# Substitutions in a minibinder against the Thoeris ThsB TIR-like domain

The starting design was a 71-residue minibinder set against the bacterial Thoeris protein ThsB TIR-like domain-containing protein. All structures were predicted, and every effect on binding came from computed assessment of those models, not from measurement.

Target sequence: MAANVFVSYDHDDQKQVGGFRLLKNNPKHPLDFHDHSLKEPVTGRSGKSIKYPPSDPRSKPVRDEILKKFDRCSKLVVLIGDGTHKSDWVEWEINTFFKMKKELSGENTWKRIRGMTLKGSDQATIPSALLNQSTKVLAWDPEALDKWLDQDPDA

Starting design: SHYYDFEGAEELDIDKDLEAIKEFLEELDFEYDSEEDLRKLLKKEVIYKDKNGNLLVVPREDYEEYLRRKQ

Backbone model:
Amino acid sequence: MAANVFVSYDHDDQKQVGGFRLLKNNPKHPLDFHDHSLKEPVTGRSGKSIKYPPSDPRSKPVRDEILKKFDRCSKLVVLIGDGTHKSDWVEWEINTFFKMKKELSGENTWKRIRGMTLKGSDQATIPSALLNQSTKVLAWDPEALDKWLDQDPDA
Amino acid sequence: SHYYDFEGAEELDIDKDLEAIKEFLEELDFEYDSEEDLRKLLKKEVIYKDKNGNLLVVPREDYEEYLRRKQ
């Protein structure tokens, strides 16, 4: 069945990430997964969106919501645009997912995390958190990603 | 952070905005054969113009959840 996936990306890449998600409706190359990413801003007491770095105590509601999503996911996909390597939230998500799944699954966390550069970003700097975890990063290749998404990391 | 910002969003209407929809999808290399294919797609996806005039696409379920929460 379709994998439960969190999709981590830089906010500035929304257009191309939308194009990635459209692949679910591409009859030639359907990409089949359940996307558990955040869909709405997390709001604070004032009703305004929480927009602090992941290390800030005021970001706790955002961190808690992401952790709840991660608990339901077997895999993390990191979509890499030109600015993704500078995103503190992407870095935190990669490191946190790695730590969470290592504590639950042991040494095979590289089976659960994969990067892929967005179309047009084949020269993008790869986030150091992916490199530090020895995770594989693909150039834009949704078919290869789909094959990886079909693999059971717990088998 | 990886959430949608729908403030000021204007959903494109295939009957009014067909050429803009086609251009946007072709820029994303989305393959389609006919206007009927686009109508089927838009049952599942929302193409919208954000407050800055940029075209974006999101799943219809997510956009409709936003609308329900706004009420």

The binder's first helix, the following loop and its strands lay against a target helix: Phe24, Leu28, Phe30, Leu56 and Val57 covered a stretch that included target Lys15, Gly18, Gly19 and Leu22. The binder's N-terminal loop ran alongside target Lys39. Binder Glu27, Asp29, Glu31, Asp62 and Arg69 formed salt bridges with target Lys15, Lys119, Lys28, Lys39 and Glu40, respectively.

A script chose the substitutions. Each variant was made from, and compared with, the best design so far, called the reference.

## His2 to Thr and Tyr4 to Pro

In the binder's N-terminal loop, His2 touched target Tyr9 and hydrogen-bonded to target Glu93, while Tyr4 shared a backbone hydrogen bond with target Lys39. Predicted binding was stronger, and the variant became the reference.

Thr2 lay against target Tyr9 and His11, with a backbone hydrogen bond to Tyr9, and binder Ser1 reached target Phe6. Pro4, which has no amide hydrogen, still touched Lys39 but lost the hydrogen bond. The terminus may have seated better, though neither substitution was tested alone.

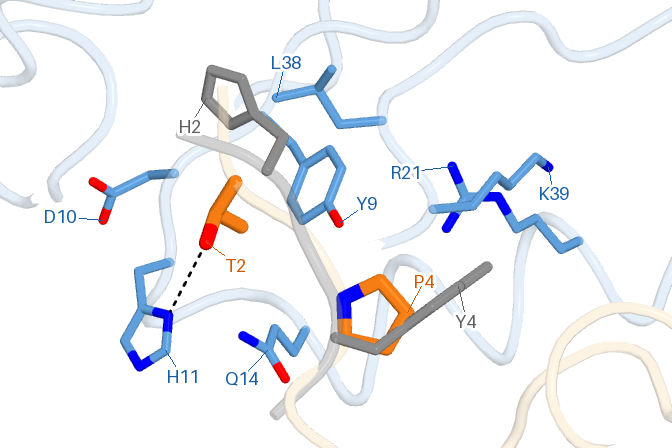
His2 to Thr and Tyr4 to Pro near target Tyr9, His11 and Lys39, with old side chains gray, new ones orange and target residues blue. Here and below, any dashes link polar atoms that lie close in one sampled model; the text follows the consensus of the predictions, so the two can differ.

## Leu41 to His and Glu45 to Tyr

Leu41, in the binder's second helix, rested on target Asn25. Glu45, in its first strand, hydrogen-bonded to that residue and touched target Leu22. The calculation strongly disfavored the variant.

The binder could no longer be placed reliably, so no contacts could be read. A bulky ring at position 45 or a polar one at 41 may have fitted poorly here.

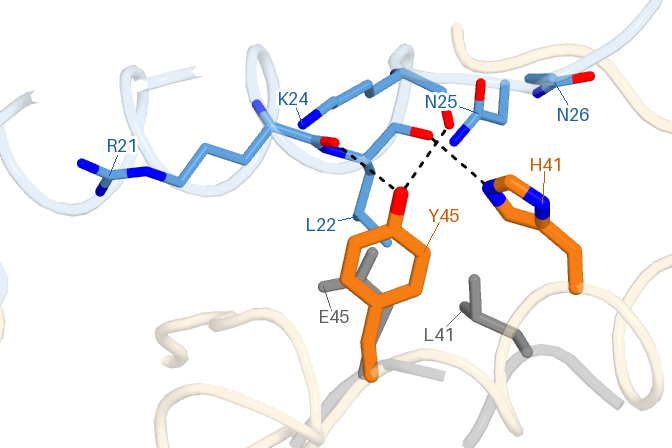
Glu45 to Tyr and Leu41 to His near target Leu22, Asn25 and Asn26.

## Pro4 to Tyr, Phe30 to Tyr, Glu45 to Asp and Asn54 to Glu

Pro4 touched target Lys39, Phe30 and Glu45 touched target Leu22, and Glu45 also bonded to target Asn25. Asn54, in the second strand, had no steady partner. The modelled interaction got stronger, and all four substitutions were carried forward.

The restored Tyr4 regained its backbone bond to Lys39 and met target Arg21. Tyr30 spread over target Leu22, Leu23 and Asn26, while the shorter Asp45 kept its predecessor's contacts. Salt bridges formed from Glu54 to target Lys15 and from binder Asp33 to target Lys28. Wider aromatic packing and added charge pairing could both have contributed.

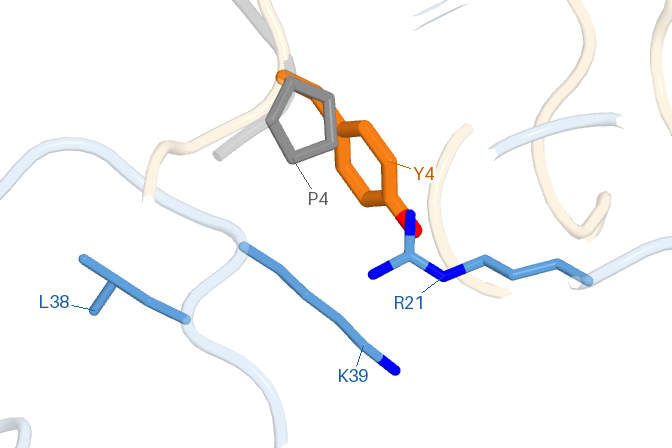
Pro4 to Tyr beside target Arg21, Leu38 and Lys39.

## Glu27 to Asn

Glu27, in the binder's first helix, formed a salt bridge with target Lys15. With Asn in its place, predicted binding was much weaker.

The shorter, neutral side chain only grazed the lysine, and binder Glu54 lost its bridge too. Lys15 was left without either acidic partner, which probably explained much of the loss.

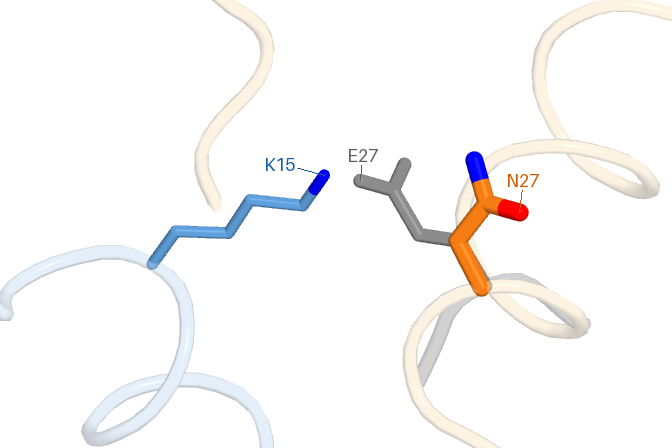
Glu27 to Asn beside target Lys15.

## Glu27 to Ala and Asp29 to Phe

Glu27 and the nearby loop residue Asp29 paired with target Lys15 and Lys119, respectively. This variant was heavily disfavored by the calculation.

Ala27 scarcely reached Lys15, and the bridge from binder Glu54 disappeared. Phe29 lay against Lys119 but could not complement its charge. The missing ion pairs were the likely cause, although their separate costs were unresolved.

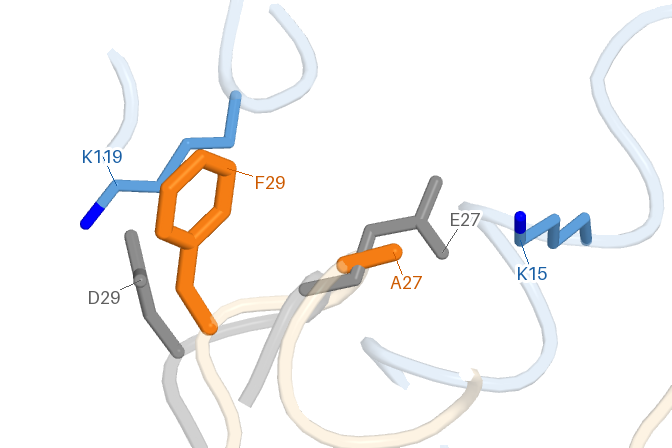
Asp29 to Phe and Glu27 to Ala with target Lys119 and Lys15.

## Asp29 to Glu, Tyr30 to Trp, Asp33 to Thr and Val57 to Phe

Asp29 and Asp33 bridged to target Lys119 and Lys28. Tyr30 covered target Leu22, Leu23 and Asn26, and Val57 sat against target Gly18 and Leu22. The modelled interaction became far weaker.

No dependable binding arrangement emerged. Two larger rings may have crowded Leu22, but the lengthened acid at position 29 and the lost charge at 33 were also possible causes.

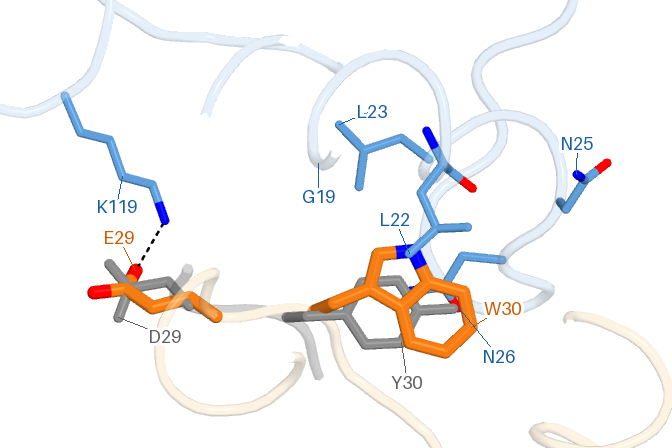
Tyr30 to Trp and Asp29 to Glu near target Leu22, Leu23, Asn26 and Lys119.

## Glu27 to Gln and Pro59 to Ala

Glu27 was paired with target Lys15, and Pro59, in the second strand, leaned on target Arg21. Predicted binding came out much weaker.

Gln27 hydrogen-bonded to Lys15, but the Glu54 bridge was lost and Ala59 made no steady contact. Since Gln has the length of Glu without its charge, the result suggested that a neutral hydrogen bond was insufficient, though losing the proline may also have mattered.

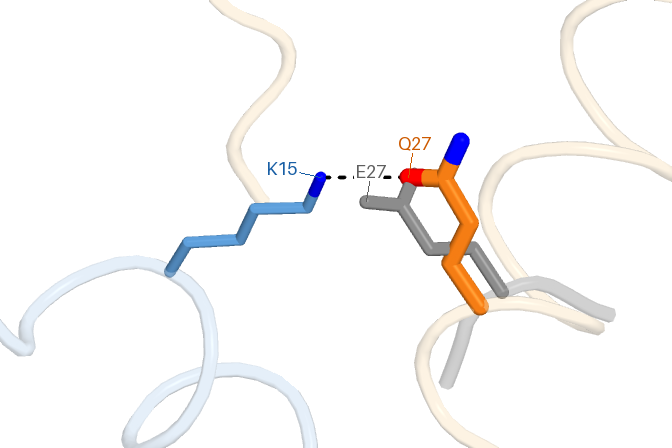
Glu27 to Gln beside target Lys15.

## Asp50 to Asn

Asp50, in the binder's first strand, had no lasting contact with the target. The calculation favored the substitution, and this variant became the reference.

Asn50 also stayed clear of the target. Elsewhere, binder Asp5 gained a backbone hydrogen bond to target Gln14, while Glu54 lost its bridge to target Lys15, which thus appeared dispensable. The contacts did not clearly explain the gain.

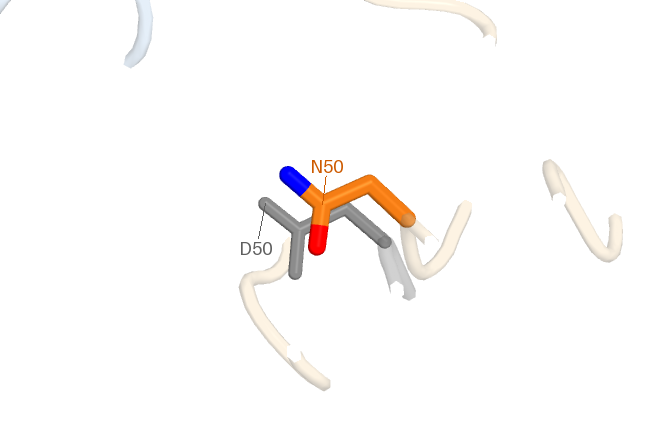
Asp50 to Asn, with no target residue close enough to draw.

## Ser34 to Asn and Leu42 to Gln

Neither Ser34, in a loop, nor Leu42, in the second helix, steadily touched the target. Predicted binding was essentially unchanged, and the reference was retained.

The new side chains also stayed off the interface. Backbone hydrogen bonds appeared from binder Thr2 to target Tyr9 and from binder Glu31 to target Asn26, without evident benefit.

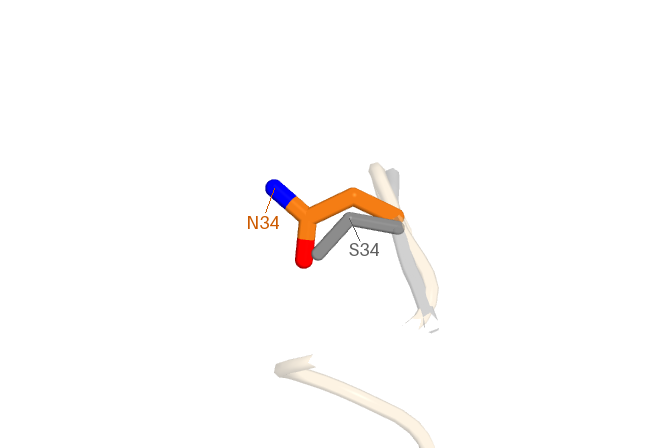
Ser34 to Asn, with no target residue nearby.

## Ser34 to Asn

Here Ser34, which lacked a target partner, was replaced alone. The calculation showed no real preference.

Asn34 made no steady contact either, consistent with an exchange of small polar residues outside the interface.

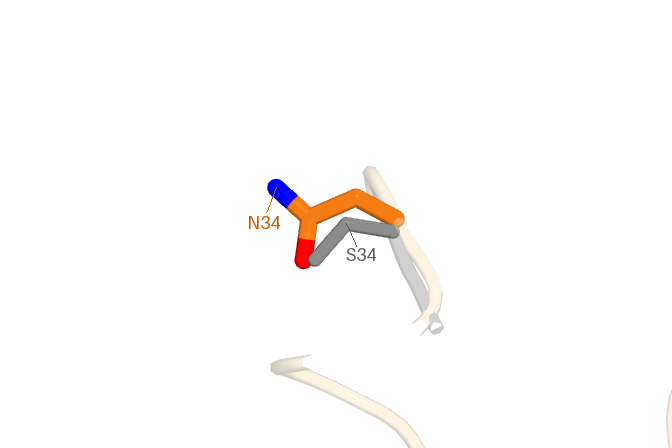
Ser34 to Asn, with no target residue in view.

## Glu36 to Lys and Leu42 to Gln

Both residues belonged to the binder's second helix, and neither engaged the target. The modelled interaction stayed about the same.

Lys36 and Gln42 found no partners, and the Thr2 and Glu31 backbone bonds reappeared. The charge reversal was probably tolerated because it lay away from the target's lysines.

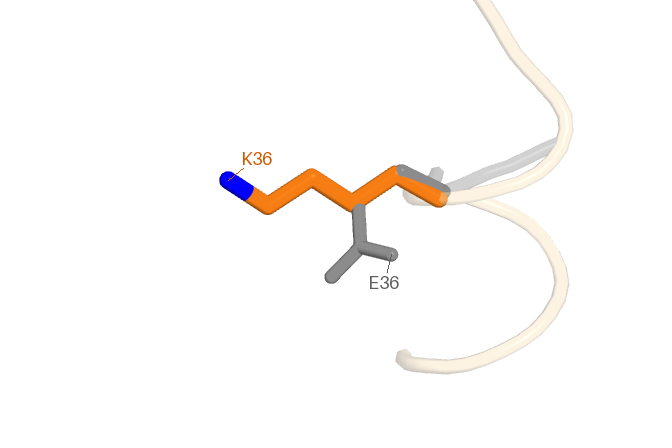
Glu36 to Lys, with no target residue close enough to show.

## Leu42 to Gln

Leu42, without a steady target contact, was next replaced on its own. Predicted binding held roughly level.

Gln42 remained off the interface, and binder Glu31 again bonded to target Asn26. Binding in the model apparently did not need a hydrophobic residue here.

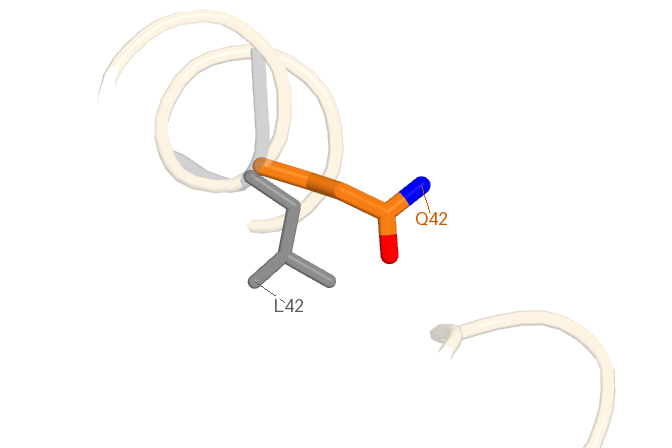
Leu42 to Gln, with no target residue drawn.

## Glu27 to Asn and Asp33 to Glu

Glu27 and Asp33 formed salt bridges with target Lys15 and Lys28. The variant was strongly disfavored by the calculation.

Glu33 preserved its bridge, whereas Asn27 hardly met Lys15, and binder Ser1 lost contacts with target Ser8 and Glu93. Asn27 had already been costly alone and was the probable cause.

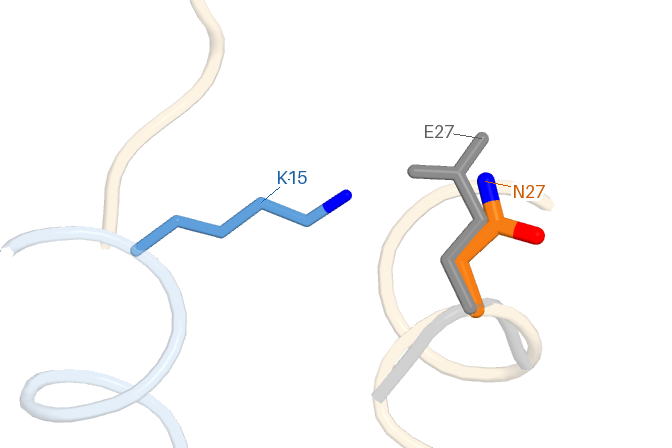
Glu27 to Asn next to target Lys15.

## Tyr66 to Asn

Tyr66, in the binder's third helix, only brushed target Glu40. Predicted binding was far weaker after the substitution.

Asn66 brushed Glu40 as well, but the N-terminal loop lost contacts: Ser1 with target Phe6 and Ser8, and the Tyr3 backbone bond with target Gln14. The ring may have supported that loop from within the binder, an indirect role the contacts could not confirm.

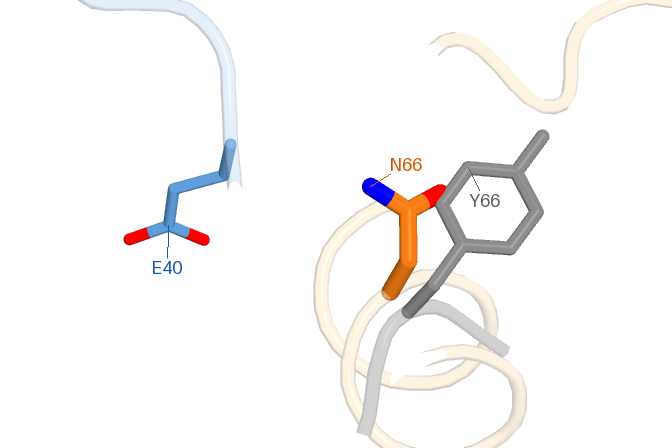
Tyr66 to Asn near target Glu40.

## Val57 to Ile

Val57, in the second strand, fitted against target Gly18 and Leu22. The modelled interaction got weaker.

Ile57 kept both contacts, but binder Tyr30 left target Asn26 and binder Arg69 lost its bridge to target Glu40. Binder Glu31 replaced Asp33 as the partner of target Lys28. Glycine lets a neighbor approach closely, so even one extra carbon may have displaced the binder.

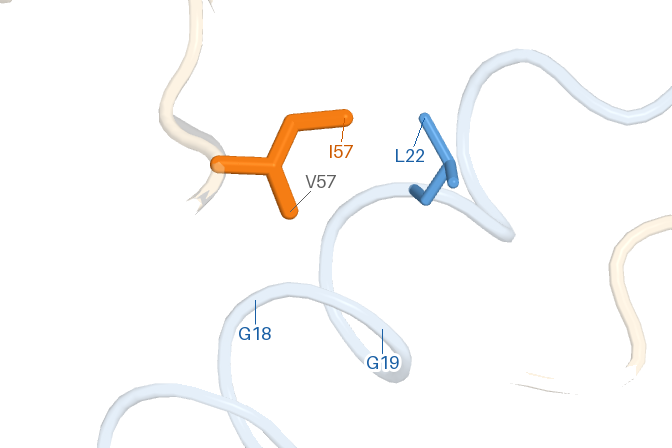
Val57 to Ile against target Gly18, Gly19 and Leu22.

## Leu25 to Val, Glu27 to Leu, Tyr66 to Met and Arg69 to Tyr

Leu25 and Tyr66 lightly touched target Leu22 and Glu40, respectively, while Glu27 and Arg69 bridged to target Lys15 and Glu40. The calculation disfavored this variant by a wide margin.

The binder's position became too uncertain to assign contacts. Removing two charged partners and the Tyr66 ring was a plausible cause, given the earlier losses at positions 27 and 66.

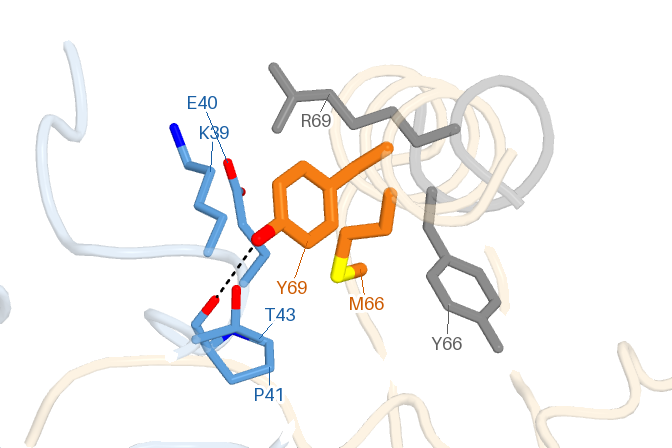
Arg69 to Tyr and Tyr66 to Met near target Lys39, Glu40 and Pro41.

## Leu28 to Gln

Leu28, in the first helix, nestled against target Lys15, Gln16 and Gly19. Predicted binding was weaker with Gln.

That packing disappeared, leaving a backbone hydrogen bond to target Lys119. A polar amide was probably less suited than leucine to covering the glycine and neighboring side-chain carbons.

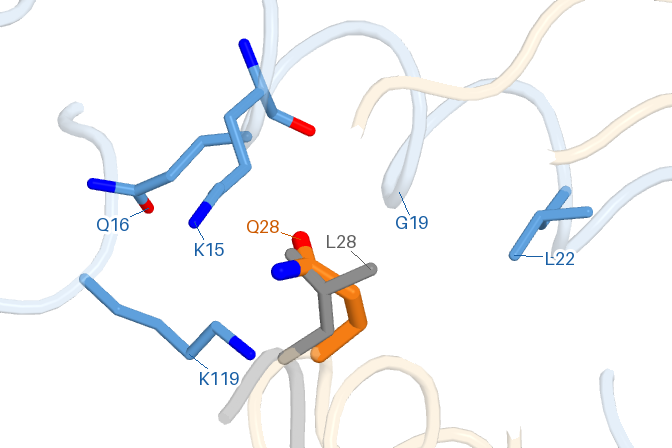
Leu28 to Gln near target Lys15, Gln16, Gly19 and Lys119.

## Asp29 to Glu and Pro59 to Phe

Asp29 bridged to target Lys119, and Pro59 rested against target Arg21. The modelled interaction weakened sharply.

Glu29 retained the bridge, and Phe59 reached target Arg21, Lys24 and Asp35. However, binder Ser1 and Tyr3 lost the same contacts as with Tyr66 to Asn. The large ring may have shifted the binder, though an effect of Glu29 could not be excluded.

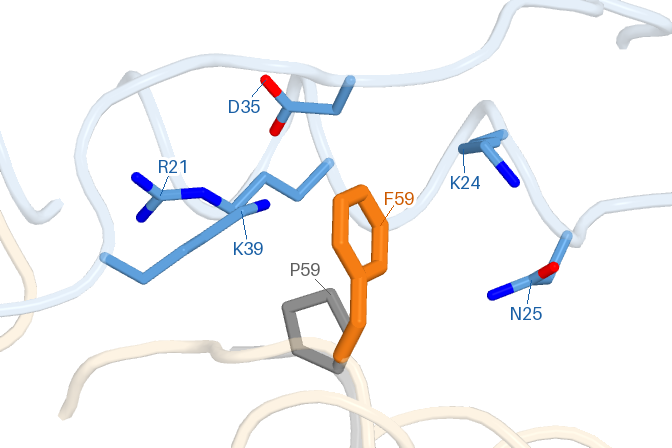
Pro59 to Phe near target Arg21, Lys24 and Asp35.

## Glu31 to Leu

The loop residue Glu31 made only glancing contact with target Asn26, Lys28 and His29. The substitution was disfavored by the calculation.

Leu31 merely grazed Asn26, and binder Thr2 gained a backbone bond to target Tyr9. The contacts explained little, but an acid may have suited the vicinity of Lys28 even without a steady salt bridge.

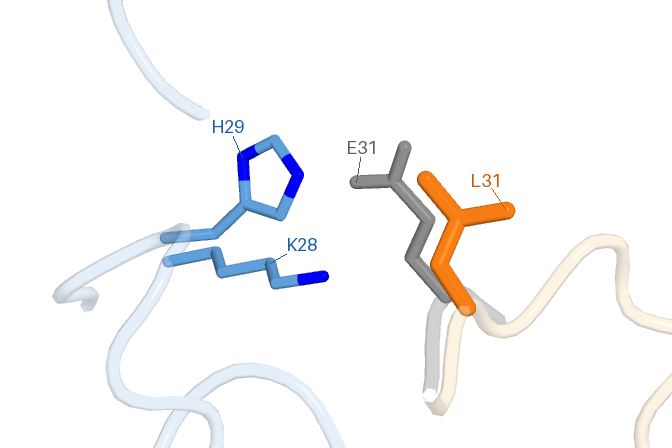
Glu31 to Leu near target Lys28 and His29.

## The final design and what the predictions favored

The best design was the Asp50 to Asn variant, which also carried His2 to Thr, Phe30 to Tyr, Glu45 to Asp and Asn54 to Glu, with Tyr4 restored. Its interface was modelled confidently, and its predicted binding was much stronger than that of the starting design.

Final design: STYYDFEGAEELDIDKDLEAIKEFLEELDYEYDSEEDLRKLLKKDVIYKNKNGELLVVPREDYEEYLRRKQ

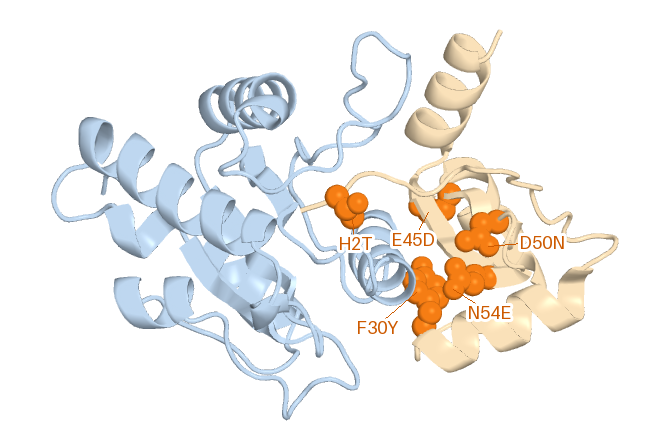
The whole final complex, with the target pale blue, the binder pale orange and side chains that differ from the start as orange spheres.

The predictions favored acidic residues facing the target's lysines, above all binder Glu27 opposite Lys15: every variant lacking it fared much worse. Binder Asp29, Asp33 and Asp62 paired with target Lys119, Lys28 and Lys39, and binder Arg69 with target Glu40, although these pairs were not tested singly.

Over target Gly18, Gly19 and Leu22, the models favored closely fitting hydrophobic side chains, Leu at binder position 28 and Val at 57. Beside them, the best design had Tyr30 on target Leu22, Asp45 bonded to target Asn25 and Pro59 on target Arg21. Its N-terminal loop made backbone hydrogen bonds to target Gln14, Lys39 and Glu93, and may have relied on the Tyr66 ring for support.

The calculation argued against neutralizing binder position 27, making 28 polar, making 31 hydrophobic, enlarging 57 or replacing Tyr66 with a small polar residue. Bulkier rings at 30, 45 and 59 were disfavored too, though only in combination with other substitutions. Positions 34, 36 and 42 tolerated the polar residues tried, with no predicted gain.